# Single-residue swaps in a minibinder against an HTH domain-containing protein

The target was an HTH domain-containing protein from *Aerococcus agrisoli*.

Target sequence: MNNSRRNTMRHMLSHADLRKLEMIEYLSSHRGLQNIQDLAEKLNVSERTLKEDIEGILEYDKIFDLKYYTNHIALRFQNNQSIQTVYKYVLSNSDAFRLIEALLYHGSMSMEEMVDHLFLSRSTIYRILPNIKKALETQFNISISNTPLSFVGK

Starting binder sequence: MLYLVNATAVSTGETADLLFLEKPDGSILGQYMRFDDGTQYKGRVLSHERDEDDPNILRMKVELTNVKTGETKVVELEVDLNDDFFDD

Structure prediction before any mutation:
């Protein structure tokens, strides 16, 4: 479980998406009900943030169920689903990976085209680009230009 | 569909991180690789097929170009499409 290089690509996720992924990973590896306060401490977030993140993972209802009682939570995968199913969903639905997919598919795009394609504001795209650029340069030696948005190999 | 997965070079058993896109028609765009020793390649897919019994197993013949040296080699890769980059 040496994942230091793999953590580079995780950092392309937004902070909120990374928190949600880490919560799902924790709950999937720990059987039984987990106390909300203890979980928040383990994940180094406030209880308010944790409750917001729990609401954010309710969209995964085709992959897993959440058993949610007063101050406790547990995760149970649906039949034939696993943490690997979560990873595939993340790759398909995160803004950073959706941007990478668009550039691979189309070759290049203007910022206006990317805004329309992803349904994200210009400011959101500019905010996520630095981490995308760093991860792709480090991991695969891929550079991204901005005008137009495109992959530039060295 | 975008894939970020672990690949195994069949002849050597070497493992690598692999980024590629599979189009709906089954064609593959982009082959970007980093082997565990840190060596990086850009790939051109020469042929590919899914395993008949397990559609999550993808086999590819790929011409790799070393991004630093420009040297090329042809390798055969096997990928479990469920063996995602995010897993430990």
């Amino acid at each position: 479980m040496n994942n230091s290089r793999r953590n580079t690509m995780r950092h392309m996720l937004s902070h909120a998406d990374l928190r949600k992924l880490e919560m799902i990973e924790y709950l999937s590896s720990h059987r039984g009900l987990q106390n909300i306060q203890d979980l928040a401490e383990k994940l180094n977030v406030s209880e308010r943030t944790l409750k917001e993140d729990i609401e954010g993972i309710l969209e995964y209802d085709k992959i897993f169920d959440l058993k949610y009682y007063t101050n406790h939570i547990a995760l149970r995968f649906q039949n034939n689903q696993s943490i690997q199913t979560v990873y595939k969903y993340v790759l398909s639905n995160s803004d950073a990976f959706r941007l990478i997919e668009a550039l691979l598919y189309h070759g290049s795009m203007s910022m206006e085209e990317m805004v329309d394609h992803l349904f994200l504001s210009r400011s959101t795209i500019y905010r996520i680009l630095p981490n995308i650029k760093k991860a792709l340069e480090t991991q695969f030696n891929i550079s991204i230009s901005n005008t137009p948005l495109s992959f530039v190999g060295k | 569909m975008l894939y970020l997965v672990n690949a195994t070079a069949v002849s050597t058993g070497e493992t690598a991180d692999l980024l590629f896109l599979e189009k709906p028609d089954g064609s593959i765009l982009g082959q970007y690789m980093r082997f565990d020793d840190g060596t990086q390649y850009k790939g051109r897919v020469l042929s590919h097929e899914r395993d008949e019994d397990d559609p999550n197993i993808l086999r590819m013949k790929v011409e790799l170009t070393n991004v630093k040296t420009g040297e090329t080699k042809v390798v055969e890769l096997e990928v479990d499409l469920n063996d995602d980059f995010f897993d430990d």

All structures and binding effects described here were predicted by computation, and none was measured in an experiment.

## Trial 1: D84T

The swap D84T, in the loop near the binder's C-terminus, increased predicted affinity over the starting design. The aspartate had rested against target Y87. Threonine kept that contact and hydrogen-bonded to target Q84, with the backbone also taking part. Binder F86 gained contact with target M9, while binder N6 and F85 lost target R6. A small, neutral hydroxyl side chain probably suited this site better than a carboxylate, which is costly to shield from water. The D84T design became the baseline.

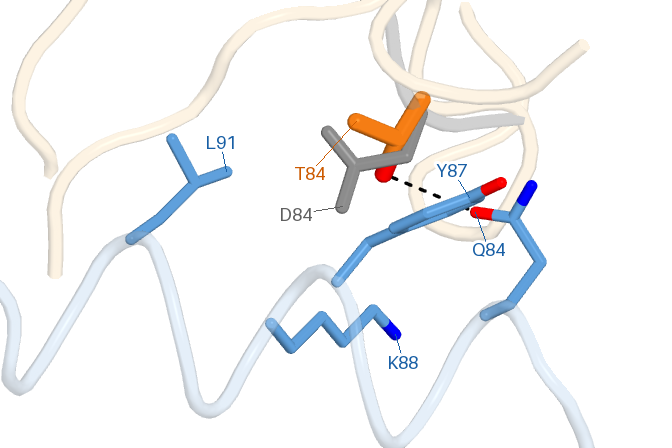
D84T, with the old side chain in gray, the new one in orange, and target Q84, Y87, K88 and L91 in blue. Only one of the repeated predictions is pictured each time, with dashes for its possible hydrogen bonds; the discussion ignores those that don't recur across predictions.

## Trial 2: Q31K

Q31K, on the binder's fourth strand, was predicted to be harmful and was dropped. Neither glutamine nor lysine made a lasting contact with the target. Elsewhere, binder L4 lost target F97 and binder Y32 lost target F151, suggesting an indirect effect, but the contacts at position 31 did not explain the result.

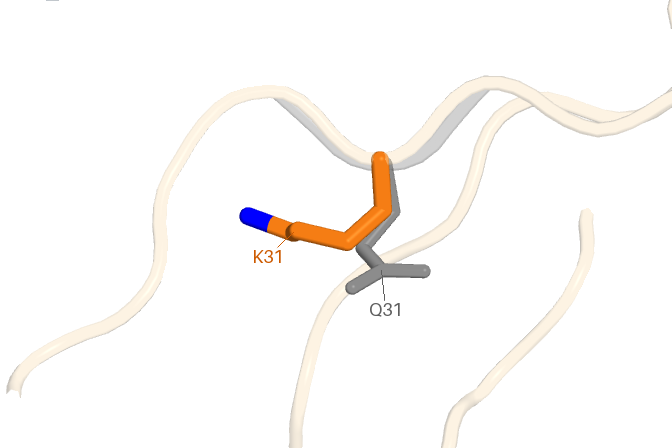
Q31K, with no target residue near enough to be drawn.

## Trial 3: L21F

Predicted affinity decreased with L21F on the binder's second strand, so leucine stayed. Both side chains lay against target E101, L104 and Y105. The larger ring thus found no new partner, and binder Y32 lost its contact with target F151. Phenylalanine may have crowded a site that leucine already filled adequately.

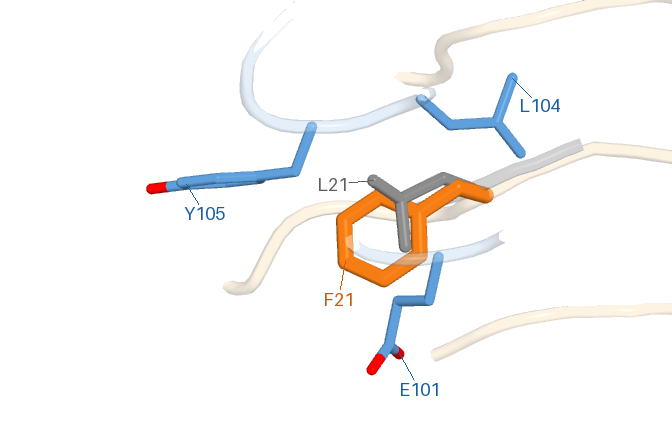
L21F beside target E101, L104 and Y105.

## Trial 4: L4A

On the binder's first strand, L4A was predicted to be strongly harmful. Leucine had reached into a hydrophobic patch formed by target M9, L91, F97 and F140, whereas alanine reached only M9. Binder Y32 also lost target F140, and binder Q40 lost its hydrogen bond to the backbone of target T138. Shortening the side chain probably left a nonpolar gap that new contacts elsewhere could not offset. The baseline kept L4.

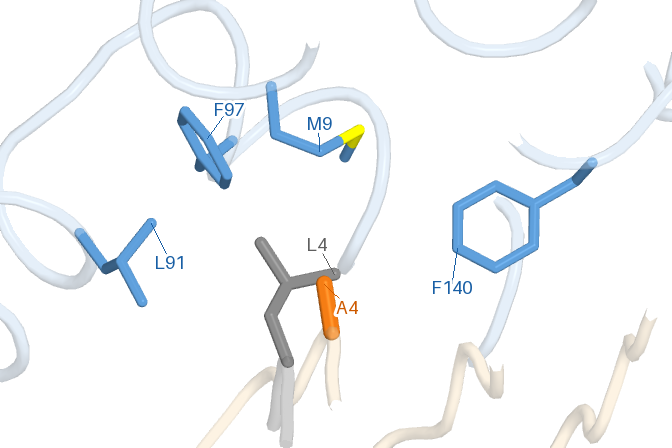
L4A with target M9, L91, F97 and F140.

## Trial 5: F86W

F86W, in the binder's C-terminal loop, caused a large decrease in predicted affinity and was discarded. Phenylalanine had nestled among target M9, R10, L13, L21, Y87, V90 and F97, with a backbone hydrogen bond to R10. Tryptophan preserved most of this arrangement, trading M9 for target L91, but binder T84 lost a hydrogen bond to target Q84 and binder R34 lost target F140. Such similar contacts did not fully explain so large a penalty. The bulkier indole may have fitted the largely hydrophobic pocket only by straining the loop.

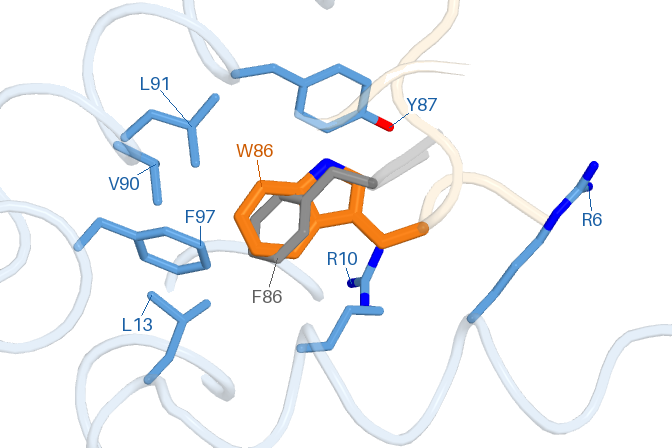
F86W among target R6, R10, L13, Y87, V90, L91 and F97.

## Trial 6: A16N

The second-strand swap A16N was predicted to be very harmful, and the baseline was retained. Neither residue engaged the target steadily, so no direct contact accounted for the outcome. The surrounding interface did rearrange: binder L4, R34 and Q40 lost their links to target F97, Q139 and T138, respectively, while binder N82 and F85 gained contacts. One possibility was that the strand accommodated the larger, polar asparagine poorly.

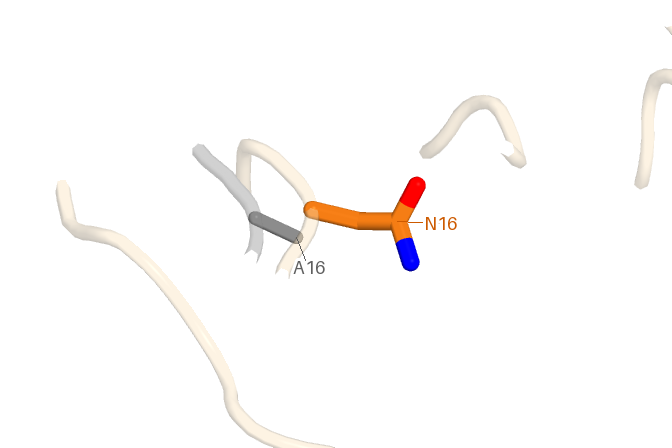
A16N, which had no target residue within drawing range.

## Trial 7: F86D

Predicted affinity decreased sharply with F86D in the binder's C-terminal loop. Aspartate gave up the pocket that phenylalanine had occupied, along with the backbone hydrogen bond to target R10, and only grazed target R5 and Q84. Binder F85 picked up target Y87 and L91, while binder T84 lost Y87 and binder L4 lost L91. A short, charged side chain was presumably unable either to fill this nonpolar site or to tolerate burial there. F86 was kept.

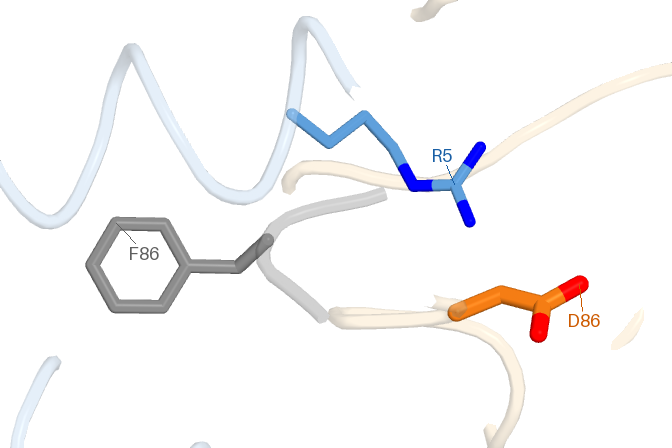
F86D near target R5, with the old binder superimposed on the new pose.

## Trial 8: Y32Q

Y32Q, on the binder's fourth strand, was predicted to be highly harmful and was not carried forward. Tyrosine had spanned target L104, F140, I142 and F151, of which glutamine retained only I142. Binder L19 and Q31 came into contact with L104, and the hydrogen bonding of binder Q40 moved from the backbone of target T138 and Q139 to that of F140. The likely problem was that a flexible, polar amide could not cover this hydrophobic surface as a broad ring did.

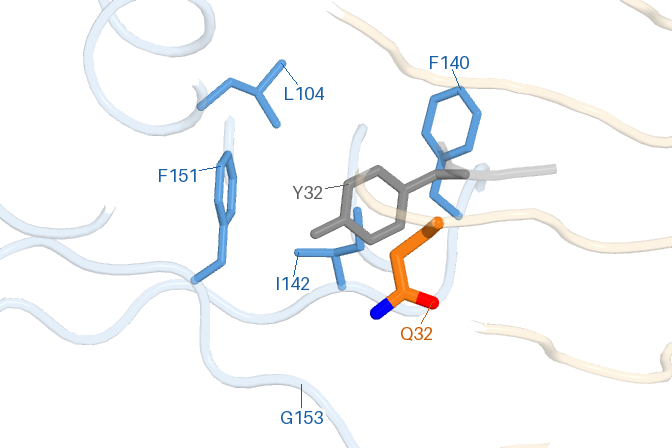
Y32Q with target L104, F140, I142, F151 and G153.

## Trial 9: D17N

D17N, on the binder's second strand, was predicted to be helpful. Aspartate had formed a salt bridge with target R5, hydrogen-bonded to target Q139 and leaned against target F140. Asparagine merely brushed F140, and binder L4 and F85 lost target F97 and M9, respectively. The contacts therefore did not explain the improvement. Holding a charge beside a nonpolar ring may have cost more than the polar interactions returned. D17N joined D84T in the baseline.

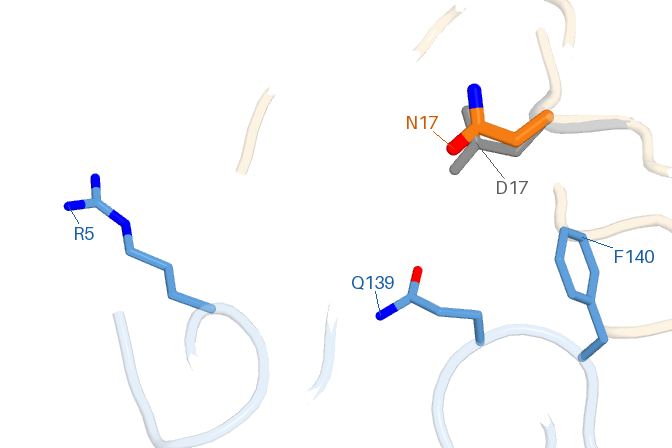
D17N beside target R5, Q139 and F140.

## Trial 10: F86D

Applied to the baseline carrying N17, the loop swap F86D greatly decreased predicted affinity and was rejected. The hydrogen bond to target R10 disappeared, as did the contacts with target R10, L13, L21, Y87, V90 and F97, leaving only faint contact with R6 and M9. Binder Q40 also lost its bonds to the backbone of target T138 and Q139. Seeing the penalty in both backgrounds strengthened the inference that this pocket needed a hydrophobic occupant.

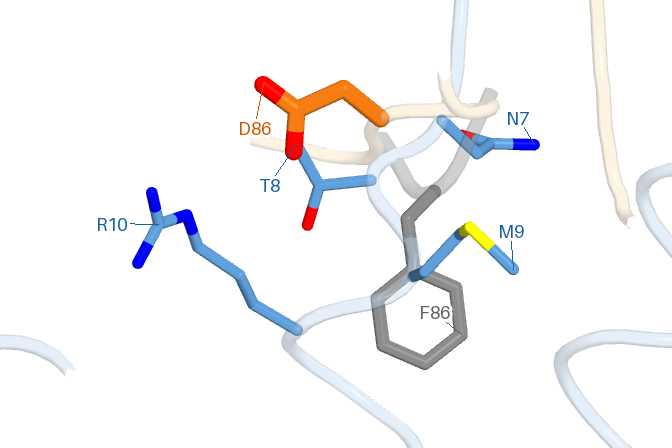
F86D with target N7, T8, M9 and R10, the old binder overlaid on the new pose.

## Trial 11: D88N

At the binder's last residue, D88N left predicted affinity essentially unchanged and was not adopted. Aspartate had only skimmed target R5, T8 and R10, and asparagine stayed just as loosely near R5 and R10. Despite the nearby arginines, the side-chain charge seemed to contribute little, perhaps because the chain end remained exposed to water.

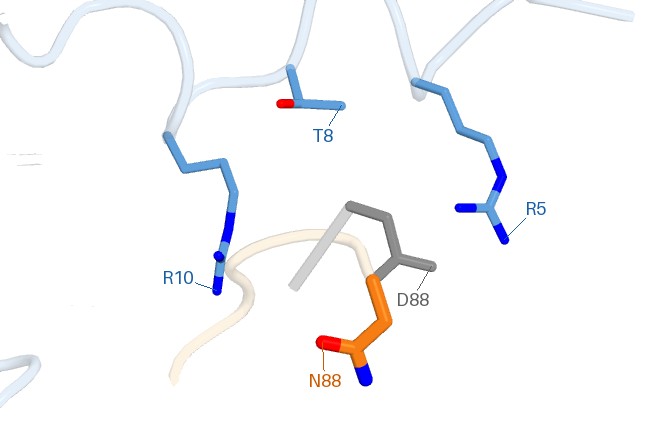
D88N near target R5, T8 and R10.

## Trial 12: R34K

R34K, on the binder's fourth strand, was predicted to be harmless but brought no gain, so arginine remained. Both residues lay along target Q139 and F140. Binder F85 gained a backbone hydrogen bond to target N7, while binder Y32 lost target F151 and binder Q40 lost target N141. The long, positively charged side chain common to both residues appeared sufficient, with no particular need for a guanidinium group.

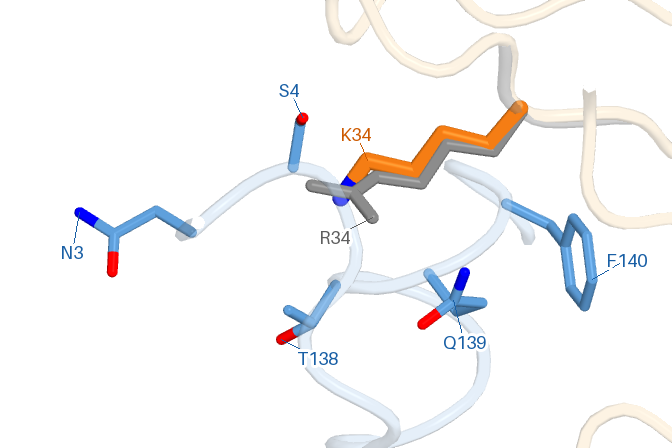
R34K with target N3, S4, T138, Q139 and F140.

## Trial 13: Q40Y

Predicted affinity held about level with Q40Y on the binder's fifth strand. Glutamine had hydrogen-bonded to the backbone of target T138 and Q139 and touched F140 and N141. Tyrosine kept the T138 bond and lay across Q139, F140 and N141, while binder R34 exchanged target F140 for target S4. Added surface contact may have balanced the lost hydrogen bond. The baseline retained glutamine.

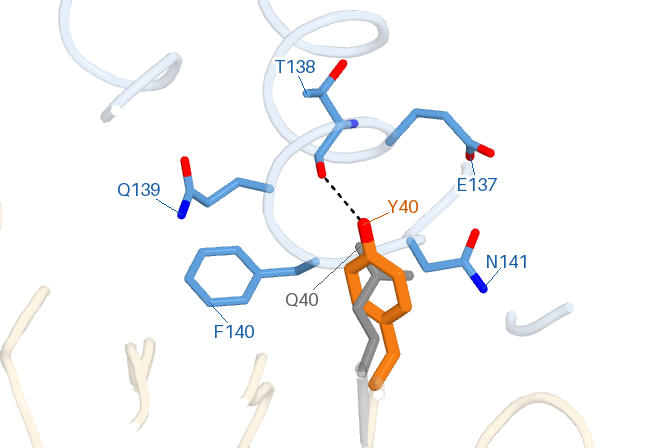
Q40Y alongside target E137, T138, Q139, F140 and N141.

## Trial 14: D87Q

The swap D87Q, in the binder's C-terminal loop, made no appreciable difference to predicted affinity and was set aside. Aspartate had hydrogen-bonded to target Y87 but also sat near the negative charge of target E25. Glutamine did neither, making only glancing contact with target T8 and R10. Relief of the repulsion and loss of the bond plausibly cancelled out.

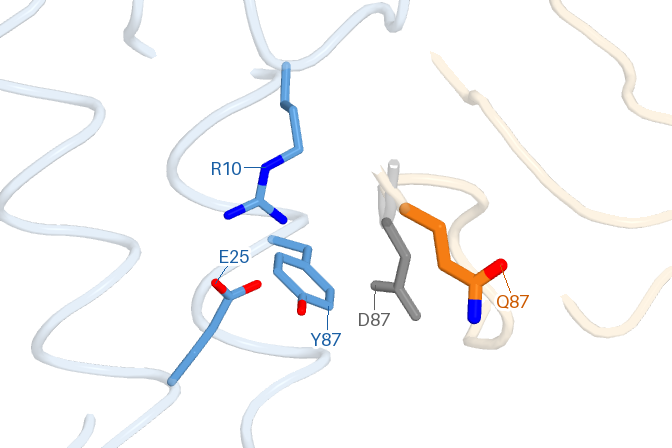
D87Q with target R10, E25 and Y87.

## Trial 15: T84D

T84D, which restored the starting residue at this loop position, was predicted to be severely harmful. The hydrogen bonding to target Q84 and the contact with target Y87 vanished, and aspartate found no stable partner. The binder also shifted on the target: its L19 gained target I100 and L104, but its L4 lost target L91 and its Y32 lost target F140. Together with the first trial, this suggested that threonine helped to seat the loop, with either residue at position 17. T84 stayed in the baseline.

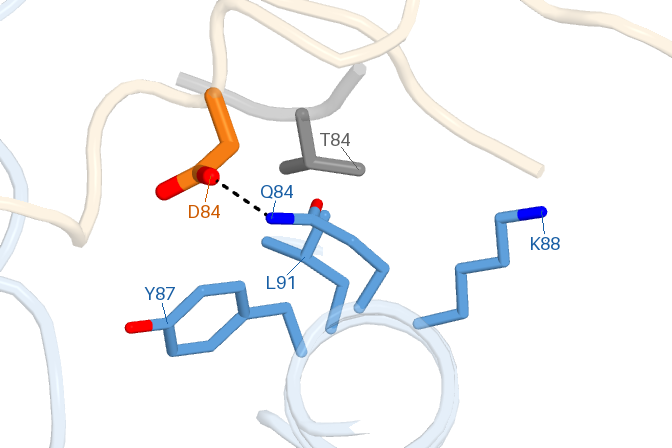
T84D beside target Q84, Y87, K88 and L91.

## Trial 16: N82D

In the same binder loop, N82D was predicted to be harmless, though no better than the baseline. Asparagine's hydrogen bond to target K88 became a salt bridge, and aspartate also touched target Q84. Surface salt bridges compete with water, which may be why the charged pair offered no advantage over the neutral bond. Asparagine was kept.

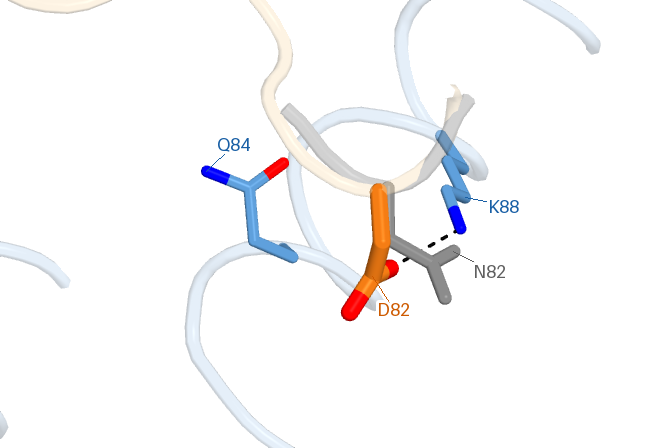
N82D with target Q84 and K88.

## Trial 17: F85V

With F85V in the binder's C-terminal loop, predicted affinity stayed about the same, and the swap was not taken up. Neither side chain held a persistent contact with the target. Elsewhere, binder R34 gained a hydrogen bond to target Q139 and binder Q40 lost target N141. Unlike its neighbor F86, this phenylalanine apparently had no pocket to fill, so a smaller residue served equally well.

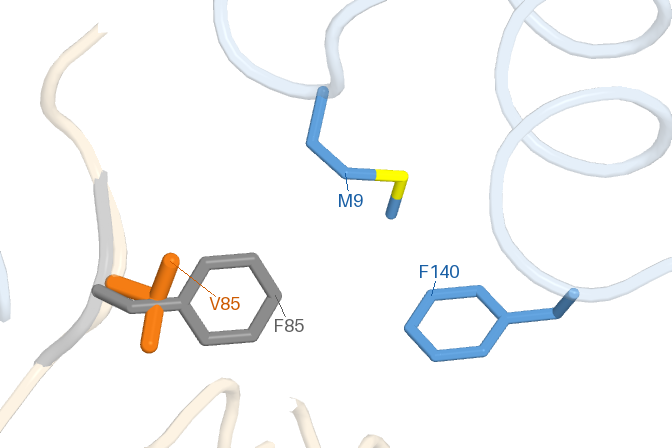
F85V with target M9 and F140.

## The final design

The best design overall carried D84T and D17N. Its predicted affinity was far higher than that of the starting binder, and its interface was modelled with confidence.

Final binder sequence: MLYLVNATAVSTGETANLLFLEKPDGSILGQYMRFDDGTQYKGRVLSHERDEDDPNILRMKVELTNVKTGETKVVELEVDLNDTFFDD

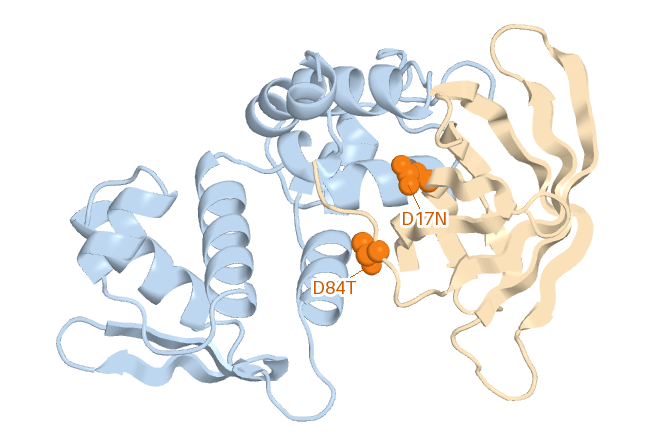
The whole final complex, with the target in pale blue, the binder in pale orange, and the side chains changed by D17N and D84T as orange spheres.

## What the target wants from a binder

The predictions favored an interface carried by hydrophobic side chains of well-matched size. Binder position 86 preferred phenylalanine in the pocket lined by target R10, L13, L21, Y87, V90 and F97, where both tryptophan and aspartate fared much worse. Position 4 needed the reach of leucine toward target M9, L91 and F140, and position 32 favored an aromatic ring over target L104, F140, I142 and F151. At binder position 21, leucine was preferred to phenylalanine against target E101, L104 and Y105.

Around these anchors, the predictions favored neutral polar residues over aspartate at binder positions 84 and 17: threonine to hydrogen-bond with target Q84, and asparagine beside target F140. Binder positions 34, 40, 82, 85, 87 and 88 each tolerated the one alternative tried, without benefit.

The predictions argued against shrinking the hydrophobic anchors, making them polar or enlarging those that already fitted. They also gave no reason to pursue salt bridges for their own sake. Nor was a position without target contact necessarily free to vary, since both A16N and Q31K decreased predicted affinity.